Reading side-chain swaps in a minibinder against expansin

The target is an expansin from Mesangiospermae, or possibly one domain of it: MATRFVLLLILVSIASEYDGAAAATWSSAHATFYGGSDASGTMGGACGYGNLYNDGYGINNAALSTALFNSGKSCGACYQIVCDSRKVPQWCLKGTYITITATNYCPPNNNLPSDNGGWCNPPRQHFDMSQPAYEKIAIYRAGIVPILYRR

The starting binder has 68 residues: EIMGYLVVRYGDDGKEYIIVISPEGKVVYEIEFDPRTKIITIYDVEEDVTRTFNTKSPEFREYLRELQ

Backbone model:
Amino acid sequence: MATRFVLLLILVSIASEYDGAAAATWSSAHATFYGGSDASGTMGGACGYGNLYNDGYGINNAALSTALFNSGKSCGACYQIVCDSRKVPQWCLKGTYITITATNYCPPNNNLPSDNGGWCNPPRQHFDMSQPAYEKIAIYRAGIVPILYRR
Amino acid sequence: EIMGYLVVRYGDDGKEYIIVISPEGKVVYEIEFDPRTKIITIYDVEEDVTRTFNTKSPEFREYLRELQ
């Protein structure tokens, strides 16, 4: 059965101490949301794409903090995101993930502490996701959640 | 991904954590491994069973055989 076989492959990898030649390592970040429930406020981002409704990634997008934006080189890159349910099980939609396209920049706000409103201040890794994309993985009321991501 | 399963592997506090998500979007396993002690904990979500092993133990080797 495929499920047991996948578990076997993972456990053999751990027992032999191979460091993930077959498995990618995910990174920690945080996510908020913007742009409204229909994602209309996410159009016209810093990557210059304009109308995002015209493809399969039209509403599933994010603004990336300075640490992730890479001076615009991240524009158009796709990221898989899961909510970190070990840390905030009450806020995560377990077993869900979303793929988002980087379309915008989330700038630092030096008027706010990095842990209270300045979520995109360096060196923080932060995704300010379109609201519908965020709501695929987390509960709206949380406002901000820890996440795991992979490009 | 392995056979359509999403394998979310990450480190925290010197341990490794793995979440295995089926193609249908359900969590099927939650795994914690401590490389210092070699203790692995495997939670099988469908069966609601937690199994704990030392990865160097004969019990773990037998469990791997049972998975084949």

All structures here are modeled, so every effect on binding is a prediction rather than a measurement.

Problem. Is predicted binding lower or higher after the binder swaps Ile2Tyr/Val8Thr/Val27His?

Solution. Much lower, so the starting design remains the parent sequence, the best so far. Loop residue Ile2 rests on target Val6, and loop residue Val27 grazes target Lys94 and Gly95. Val8, in strand 1, fits against target Trp26, Val82 and Leu148. Threonine's hydroxyl may suit that greasy patch poorly, but the mutant has no reliable pose, and no swap can be singled out.

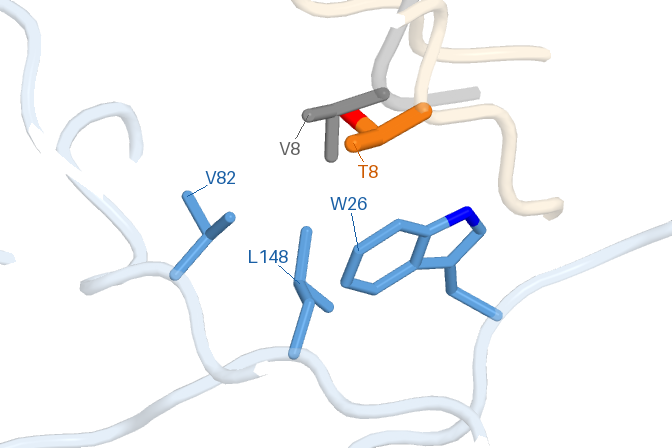
Val8Thr beside target Trp26, Val82 and Leu148, with the old side chain gray, the new one orange and target residues blue. Only one of the repeated predictions is pictured each time, with dashes for its possible hydrogen bonds; some don't hold up in repeat predictions, and the text doesn't count them.

Problem. Evaluate how Val28Ile/Lys38Arg affects this binder compared with the parent sequence.

Solution. It probably underperforms and is dropped. In strand 3, Ile28 keeps valine's contact with target Thr3. In strand 4, Lys38 forms a salt bridge with target Glu17, whereas Arg38 only brushes target Ala15 and Tyr18. Binder Tyr5 also loses its hydrogen bond to the backbone of target Thr3. Either loss could contribute.

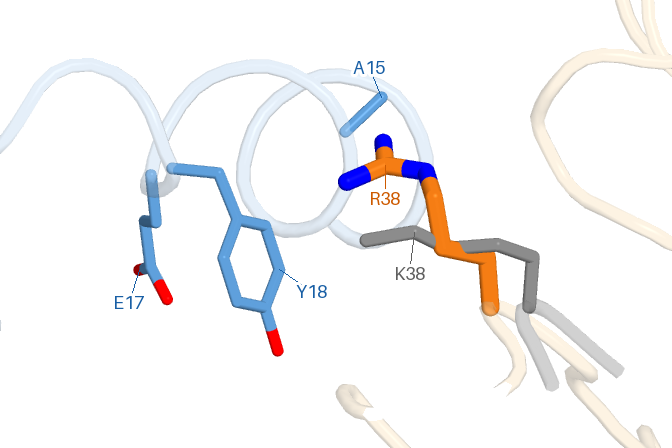
Lys38Arg with target Ala15, Glu17 and Tyr18.

Problem. Does Val8Thr/Tyr10Gln/Glu66Tyr bring about stronger predicted binding than the parent sequence?

Solution. No, it weakens sharply, and the parent stays. Val8 and Tyr10, both in strand 1, share target Trp26 and Leu148, and Tyr10 hydrogen-bonds to target Arg86. Glu66, in the helix, makes a backbone hydrogen bond with target Arg4. The mutant cannot be placed with confidence, but making both strand residues more polar plausibly undermines their hydrophobic cluster.

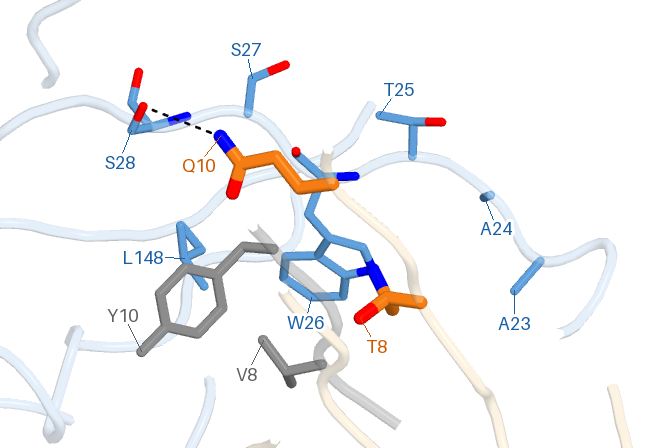
Tyr10Gln and Val8Thr near target Ala23 through Ser28 and Leu148.

Problem. Would Glu1Ser/Tyr5Gln/Val28Ala be expected to strengthen how the binder grips the target?

Solution. No, the modeled grip is far weaker, with no dependable pose, and the swaps are discarded. Terminal Glu1 hardly reaches target Arg150. Loop residue Tyr5, however, covers target Ala2, Thr3 and Val6 and hydrogen-bonds to Thr3, which binder Val28 also touches. Removing the ring and trimming the valine may leave the start of the target helix poorly held.

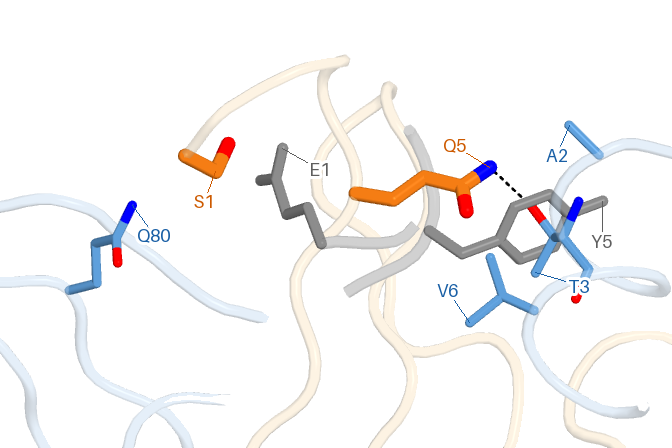
Tyr5Gln and Glu1Ser with target Ala2, Thr3, Val6 and Gln80.

Problem. State whether Arg9Gln/Tyr10Val is favourable or unfavourable for predicted binding.

Solution. Strongly unfavourable, so the parent is kept. Arg9, in strand 1, pairs with target Trp26 through a backbone hydrogen bond, which glutamine could also make. Valine, though, has neither Tyr10's ring for target Trp26 and Leu148 nor a hydroxyl for target Arg86. That makes position 10 the likelier cause, although no trustworthy pose is available to check.

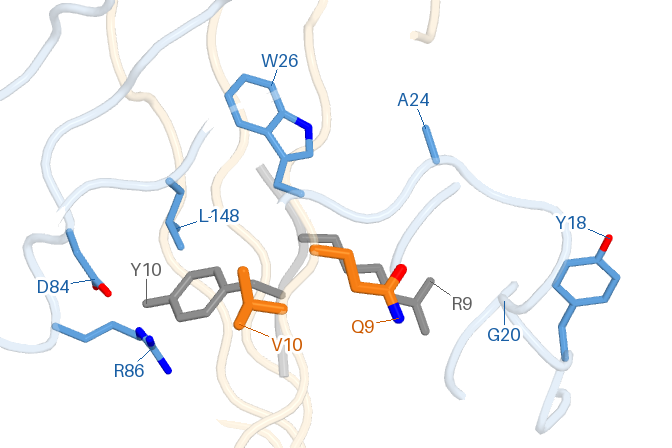
Arg9Gln and Tyr10Val among target residues including Trp26, Arg86 and Leu148.

Problem. Is predicted binding lower or higher after Arg9Phe/Tyr29Val/Ile31Leu?

Solution. Lower, and the parent stands. Phe9 keeps the backbone bond to target Trp26 and adds contact with target Thr25. In strand 3, Leu31 meets target Leu7 and Leu11 more closely than isoleucine does, but Val29 nearly loses tyrosine's hold on target Thr3 and Leu7. Elsewhere, binder Gly25 gains a backbone bond with target Thr96, binder Val7 loses one with target Trp26, and binder Met3 leaves target Ala2. The losses apparently outweigh the gains.

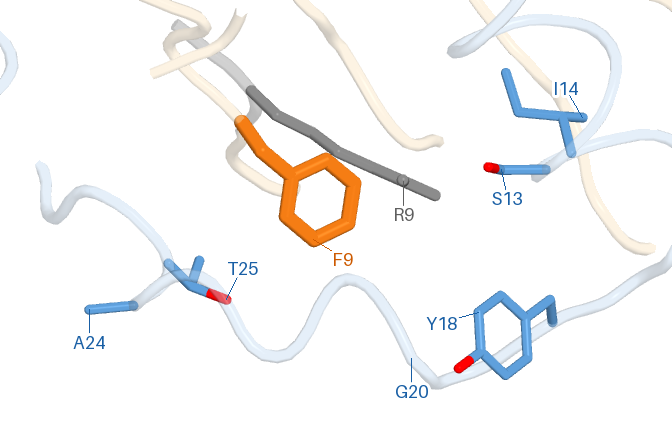
Arg9Phe among target residues including Tyr18, Ala24 and Thr25.

Problem. Evaluate how Ile2Met/Leu6Tyr affects this binder compared with the parent sequence.

Solution. It probably underperforms by a wide margin and is set aside. Ile2 contacts target Val6, while Leu6, in strand 1, nestles against target Trp26 and Tyr97. Methionine keeps position 2 hydrophobic, but tyrosine may be too bulky beside those target rings. The mutant settles into no convincing pose, so crowding is only an inference.

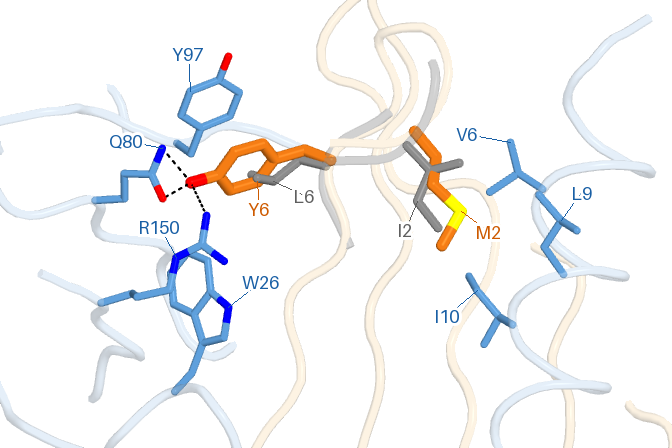
Leu6Tyr and Ile2Met with target residues including Val6, Trp26 and Tyr97.

Problem. Does Tyr10His/Lys38Glu bring about stronger predicted binding than the parent sequence?

Solution. No, it weakens, and neither swap is kept. His10 still touches target Leu148 but gives up tyrosine's contact with target Trp26 and its hydrogen bond to target Arg86. Glu38 replaces the salt bridge to target Glu17 with a close approach of negative charges. Both the shorter ring and the repulsion are plausible costs.

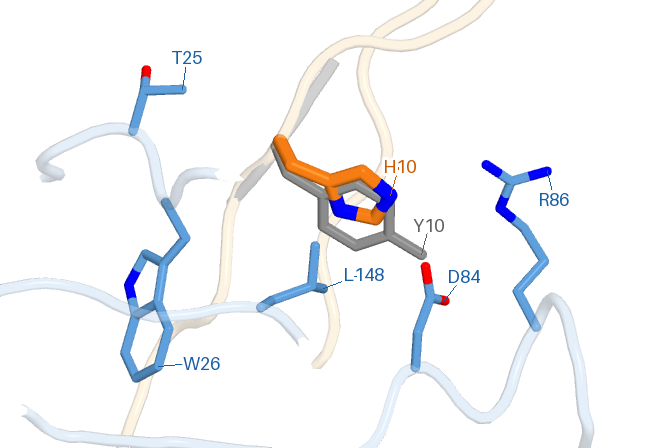
Tyr10His with target Thr25, Trp26, Asp84, Arg86 and Leu148.

Problem. Would Val8Ile/Ile21Glu be expected to strengthen how the binder grips the target?

Solution. No, the predicted grip weakens greatly, and the parent stays. Isoleucine adds a carbon where Val8 already fits against target Trp26, Val82 and Leu148. Ile21, in strand 2, lies over target Gly95, where glutamate could be partly buried without a counter-charge. With the pose unresolved, crowding and charge burial cannot be told apart.

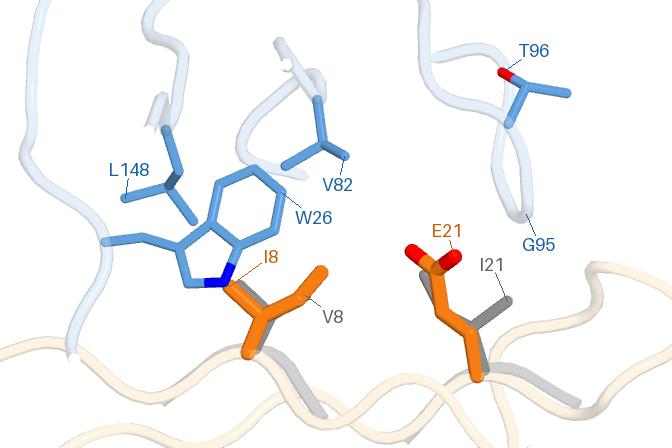
Val8Ile and Ile21Glu with target Trp26, Val82, Gly95, Thr96 and Leu148.

Problem. State whether Leu6Asn/Val27Thr/Lys38Asn is favourable or unfavourable for predicted binding.

Solution. Highly unfavourable; the mutant lacks a credible pose and is dropped. Asparagine is about leucine's size but offers a polar amide to target Trp26 and Tyr97. Asn38 has no charge to pair with target Glu17, while Thr27 alters only a glancing loop contact. Together with Leu6Tyr, this hints that position 6 needs a medium-sized nonpolar side chain, though neither swap occurs alone.

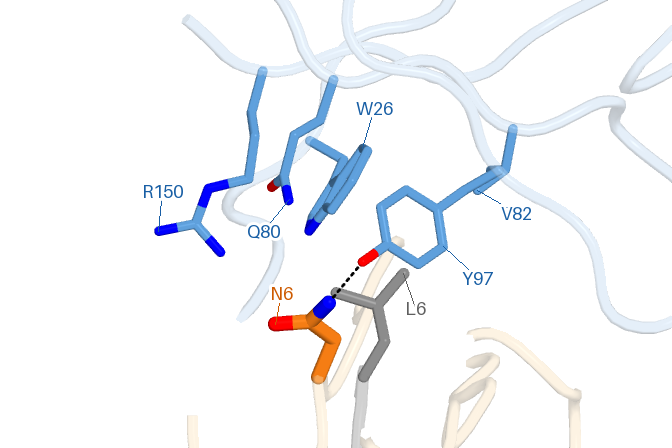
Leu6Asn with target Trp26, Gln80, Val82, Tyr97 and Arg150.

Problem. Is predicted binding lower or higher after Tyr5Arg/Val20Ser/Glu66Asp?

Solution. Far lower, leaving the parent in place, and the mutant's pose is uncertain. Arg5 puts a flexible, charged chain where tyrosine's ring covers target Ala2, Thr3 and Val6. Val20, in strand 2, only skims target Val6 and Ile10, but serine favours strands less and might loosen the fold. Asp66 could in principle keep the backbone bond with target Arg4.

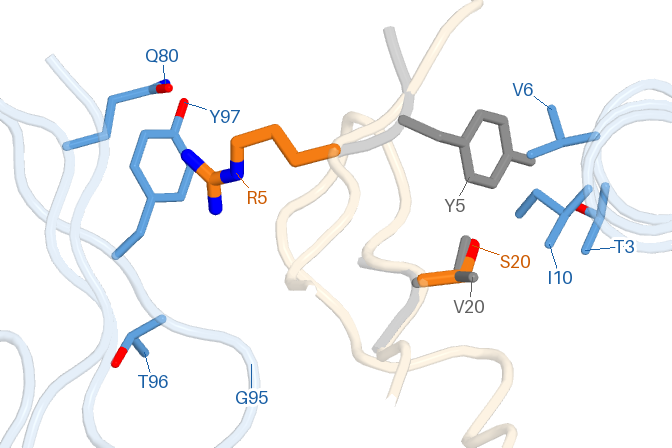
Tyr5Arg and Val20Ser, overlaid on the parent's pose, with target residues including Thr3, Val6 and Ile10.

Problem. Evaluate how Ile21Val/Phe33Leu affects this binder compared with the parent sequence.

Solution. It probably falls far short and is not retained. The swapped positions do little to explain this: Val21 still meets target Gly95, and Leu33, in strand 3, keeps target Ile14 and adds target Tyr18. Elsewhere, binder Val7 loses its backbone bond with target Trp26, binder Val8 leaves target Val82, and binder Ile18 leaves target Ile10. The smaller side chains may shift how the sheet sits.

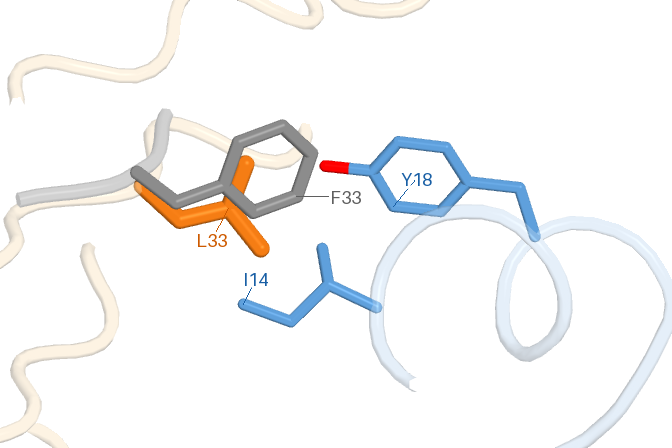
Phe33Leu with target Ile14 and Tyr18.

Problem. Does Glu1Gln/Ile2Met bring about stronger predicted binding than the parent sequence?

Solution. Yes, stronger binding is predicted, and this mutant becomes the parent sequence. Gln1, like glutamate, only grazes target Arg150. The longer Met2 keeps target Val6 and reaches target Leu9, while binder Val27 closes in on target Lys94. Extra hydrophobic coverage may help, though the swaps share the credit. The result also points to Leu6Tyr as the likelier problem in Ile2Met/Leu6Tyr.

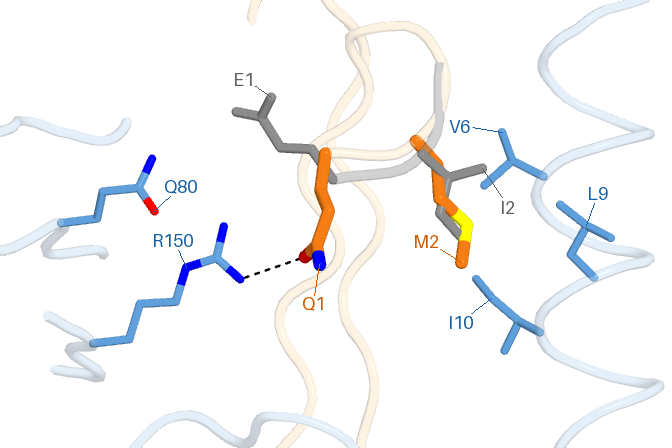
Ile2Met and Glu1Gln with target Val6, Leu9, Ile10, Gln80 and Arg150.

Problem. Would Val8Phe/Ile40Val be expected to strengthen how the binder grips the target?

Solution. No, it is predicted to weaken severely, with no reliable pose, so the parent holds. Phenylalanine may overfill valine's space among target Trp26, Val82 and Leu148. In strand 4, Val40 shortens a side chain that leans on target Ile14. Threonine, isoleucine and phenylalanine at position 8 all accompany large losses, suggesting a site selective for both size and polarity.

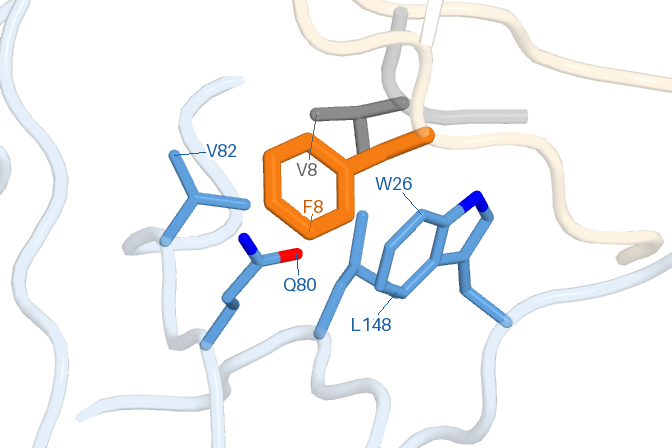
Val8Phe with target Trp26, Gln80, Val82 and Leu148.

Problem. State whether Gly25Phe/Ile42Val/Leu64Ile is favourable or unfavourable for predicted binding.

Solution. Favourable, and all three swaps enter the parent sequence. Loop residue Gly25 only skirts target Lys94, Gly95 and Thr96, whereas Phe25 lays a ring against target Tyr97. Val42, in strand 4, keeps target Leu7 but releases target Leu11. Ile64, in the helix, keeps target Leu11 but releases target Leu8. The aromatic contact is a tempting explanation, but subtler repacking around the target helix could matter as much.

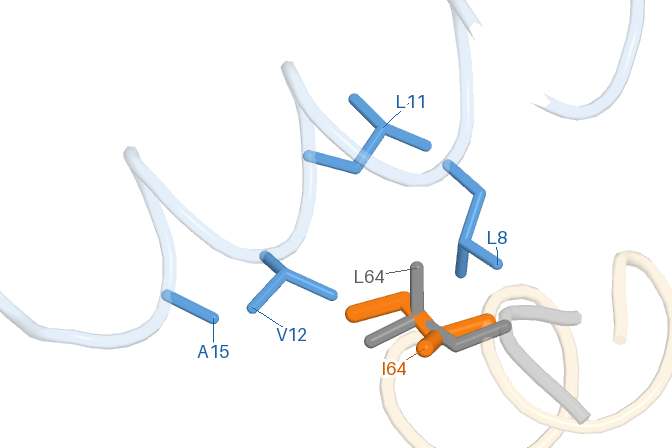
Leu64Ile with target Leu8, Leu11, Val12 and Ala15.

Problem. Is predicted binding lower or higher after Asp12Glu/Ile18Phe/Val42Ile?

Solution. Much lower, so the parent is unchanged. In strand 1, Glu12 keeps aspartate's salt bridges with target Arg86 and Lys87 but comes close to the like-charged target Asp84. Other contacts grow: Phe18, in strand 2, adds target Ile14 to Ile10, Ile42 regains target Leu11, and binder Arg9 and Lys38 pair with target Asp19 and Glu17, respectively. Repulsion or strain from added bulk may be responsible, but the contacts do not readily explain so large a loss.

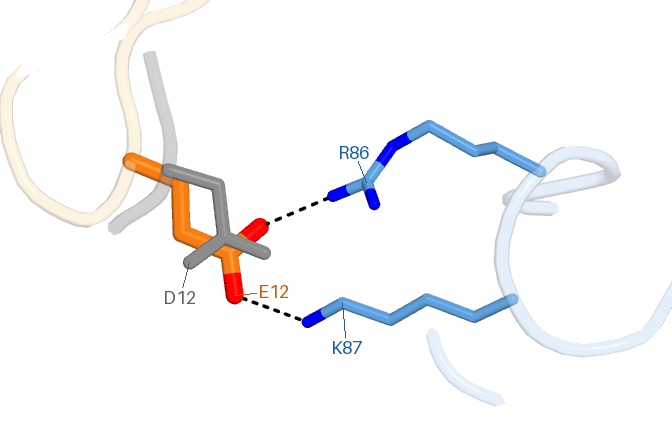
Asp12Glu with target Arg86 and Lys87.

Problem. Evaluate how Phe25Gln/Leu67Trp affects this binder compared with the parent sequence.

Solution. It probably underperforms and is left behind. Gln25 still touches target Tyr97. Near the end of the binder helix, Trp67 keeps leucine's contacts with target Leu7 and Leu8 and leans on target Arg4, but the backbone hydrogen bond to Arg4 disappears. The bulky indole may displace the helix end, a cost that a regained bridge from binder Lys38 to target Glu17 apparently fails to offset.

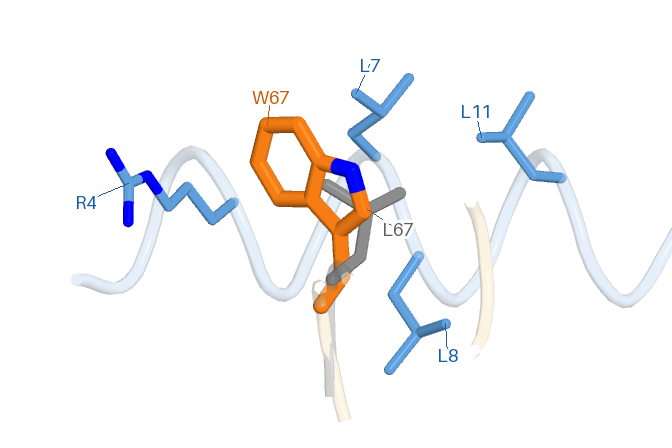
Leu67Trp with target Arg4, Leu7, Leu8 and Leu11.

Problem. Does Gly11Lys/Phe25Gly bring about stronger predicted binding than the parent sequence?

Solution. No; it roughly matches the parent, which is retained. Gly11, in strand 1, has no lasting target contact, and lysine merely brushes target Thr25. Gly25 gives up target Tyr97, while binder Val8 recovers target Val82. Unless these changes compensate for each other, the Phe25 ring contributes little, which cautions against crediting it with the earlier gain.

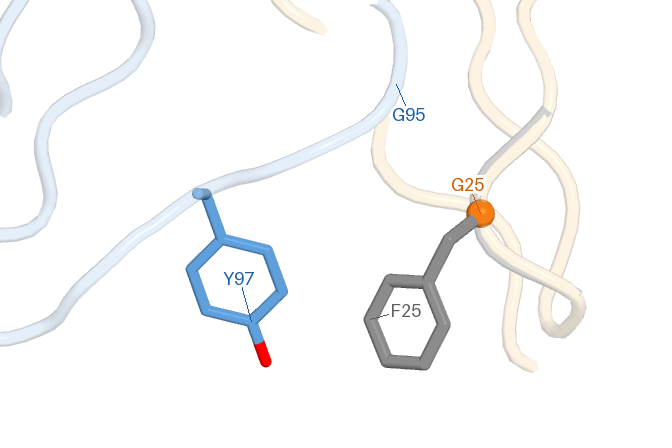
Phe25Gly with target Gly95 and Tyr97.

Problem. Would Gln1Glu/Glu16Ala be expected to strengthen how the binder grips the target?

Solution. No, the modeled grip is far weaker, no firm pose emerges, and the parent stays. Gln1 only grazes target Tyr97, and Glu16, in strand 2, makes no persistent target contact. The contacts do not explain this result, though an effect on the binder's own fold is possible.

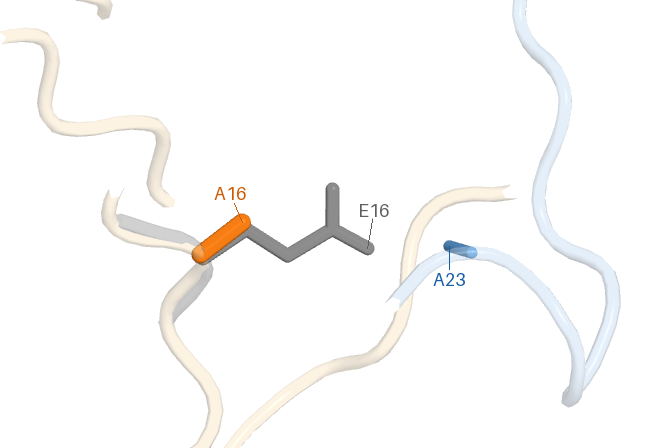
Glu16Ala, overlaid on the parent's pose, near target Ala23.

The best design carries Glu1Gln/Ile2Met/Gly25Phe/Ile42Val/Leu64Ile. It has a confidently modeled interface and is predicted to bind far better than the start. Its sequence is: QMMGYLVVRYGDDGKEYIIVISPEFKVVYEIEFDPRTKIITVYDVEEDVTRTFNTKSPEFREYIRELQ

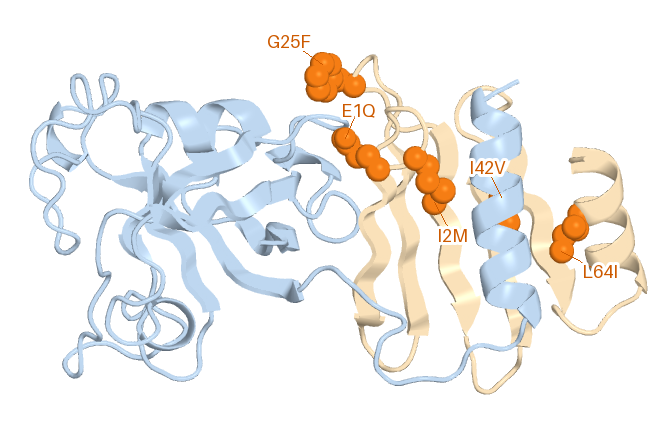
The whole final complex, with the target pale blue, the binder pale orange and side chains that differ from the start as orange spheres.

The predictions favor a binder that holds two target surfaces, although the grouped swaps make individual preferences tentative. Along the target's greasy helix, they favor hydrophobic cover from binder Met2, Met3, Val7, Ile18, Tyr29, Ile31, Phe33, Ile40, Val42, Phe60, Tyr63, Ile64 and Leu67. Binder Tyr5 supplies both a ring and hydrogen bonding at target Thr3, and the end of the binder helix makes backbone bonds with target Arg4.

Around target Trp26, they favor a medium nonpolar leucine at binder position 6, a compact valine at 8, backbone pairing at 9 and a tyrosine at 10 that reaches target Arg86. A short acidic side chain at binder position 12 suits target Arg86 and Lys87. A positive charge suits target Glu17, supplied in the final model by binder Lys56 rather than Lys38.

The predictions argue against polar or larger replacements at binder positions 6 and 8, losing tyrosine at 5, 10 or 29, shrinking or charging Ile21, placing tryptophan at 67, and bringing acidic groups close to target Glu17 or Asp84.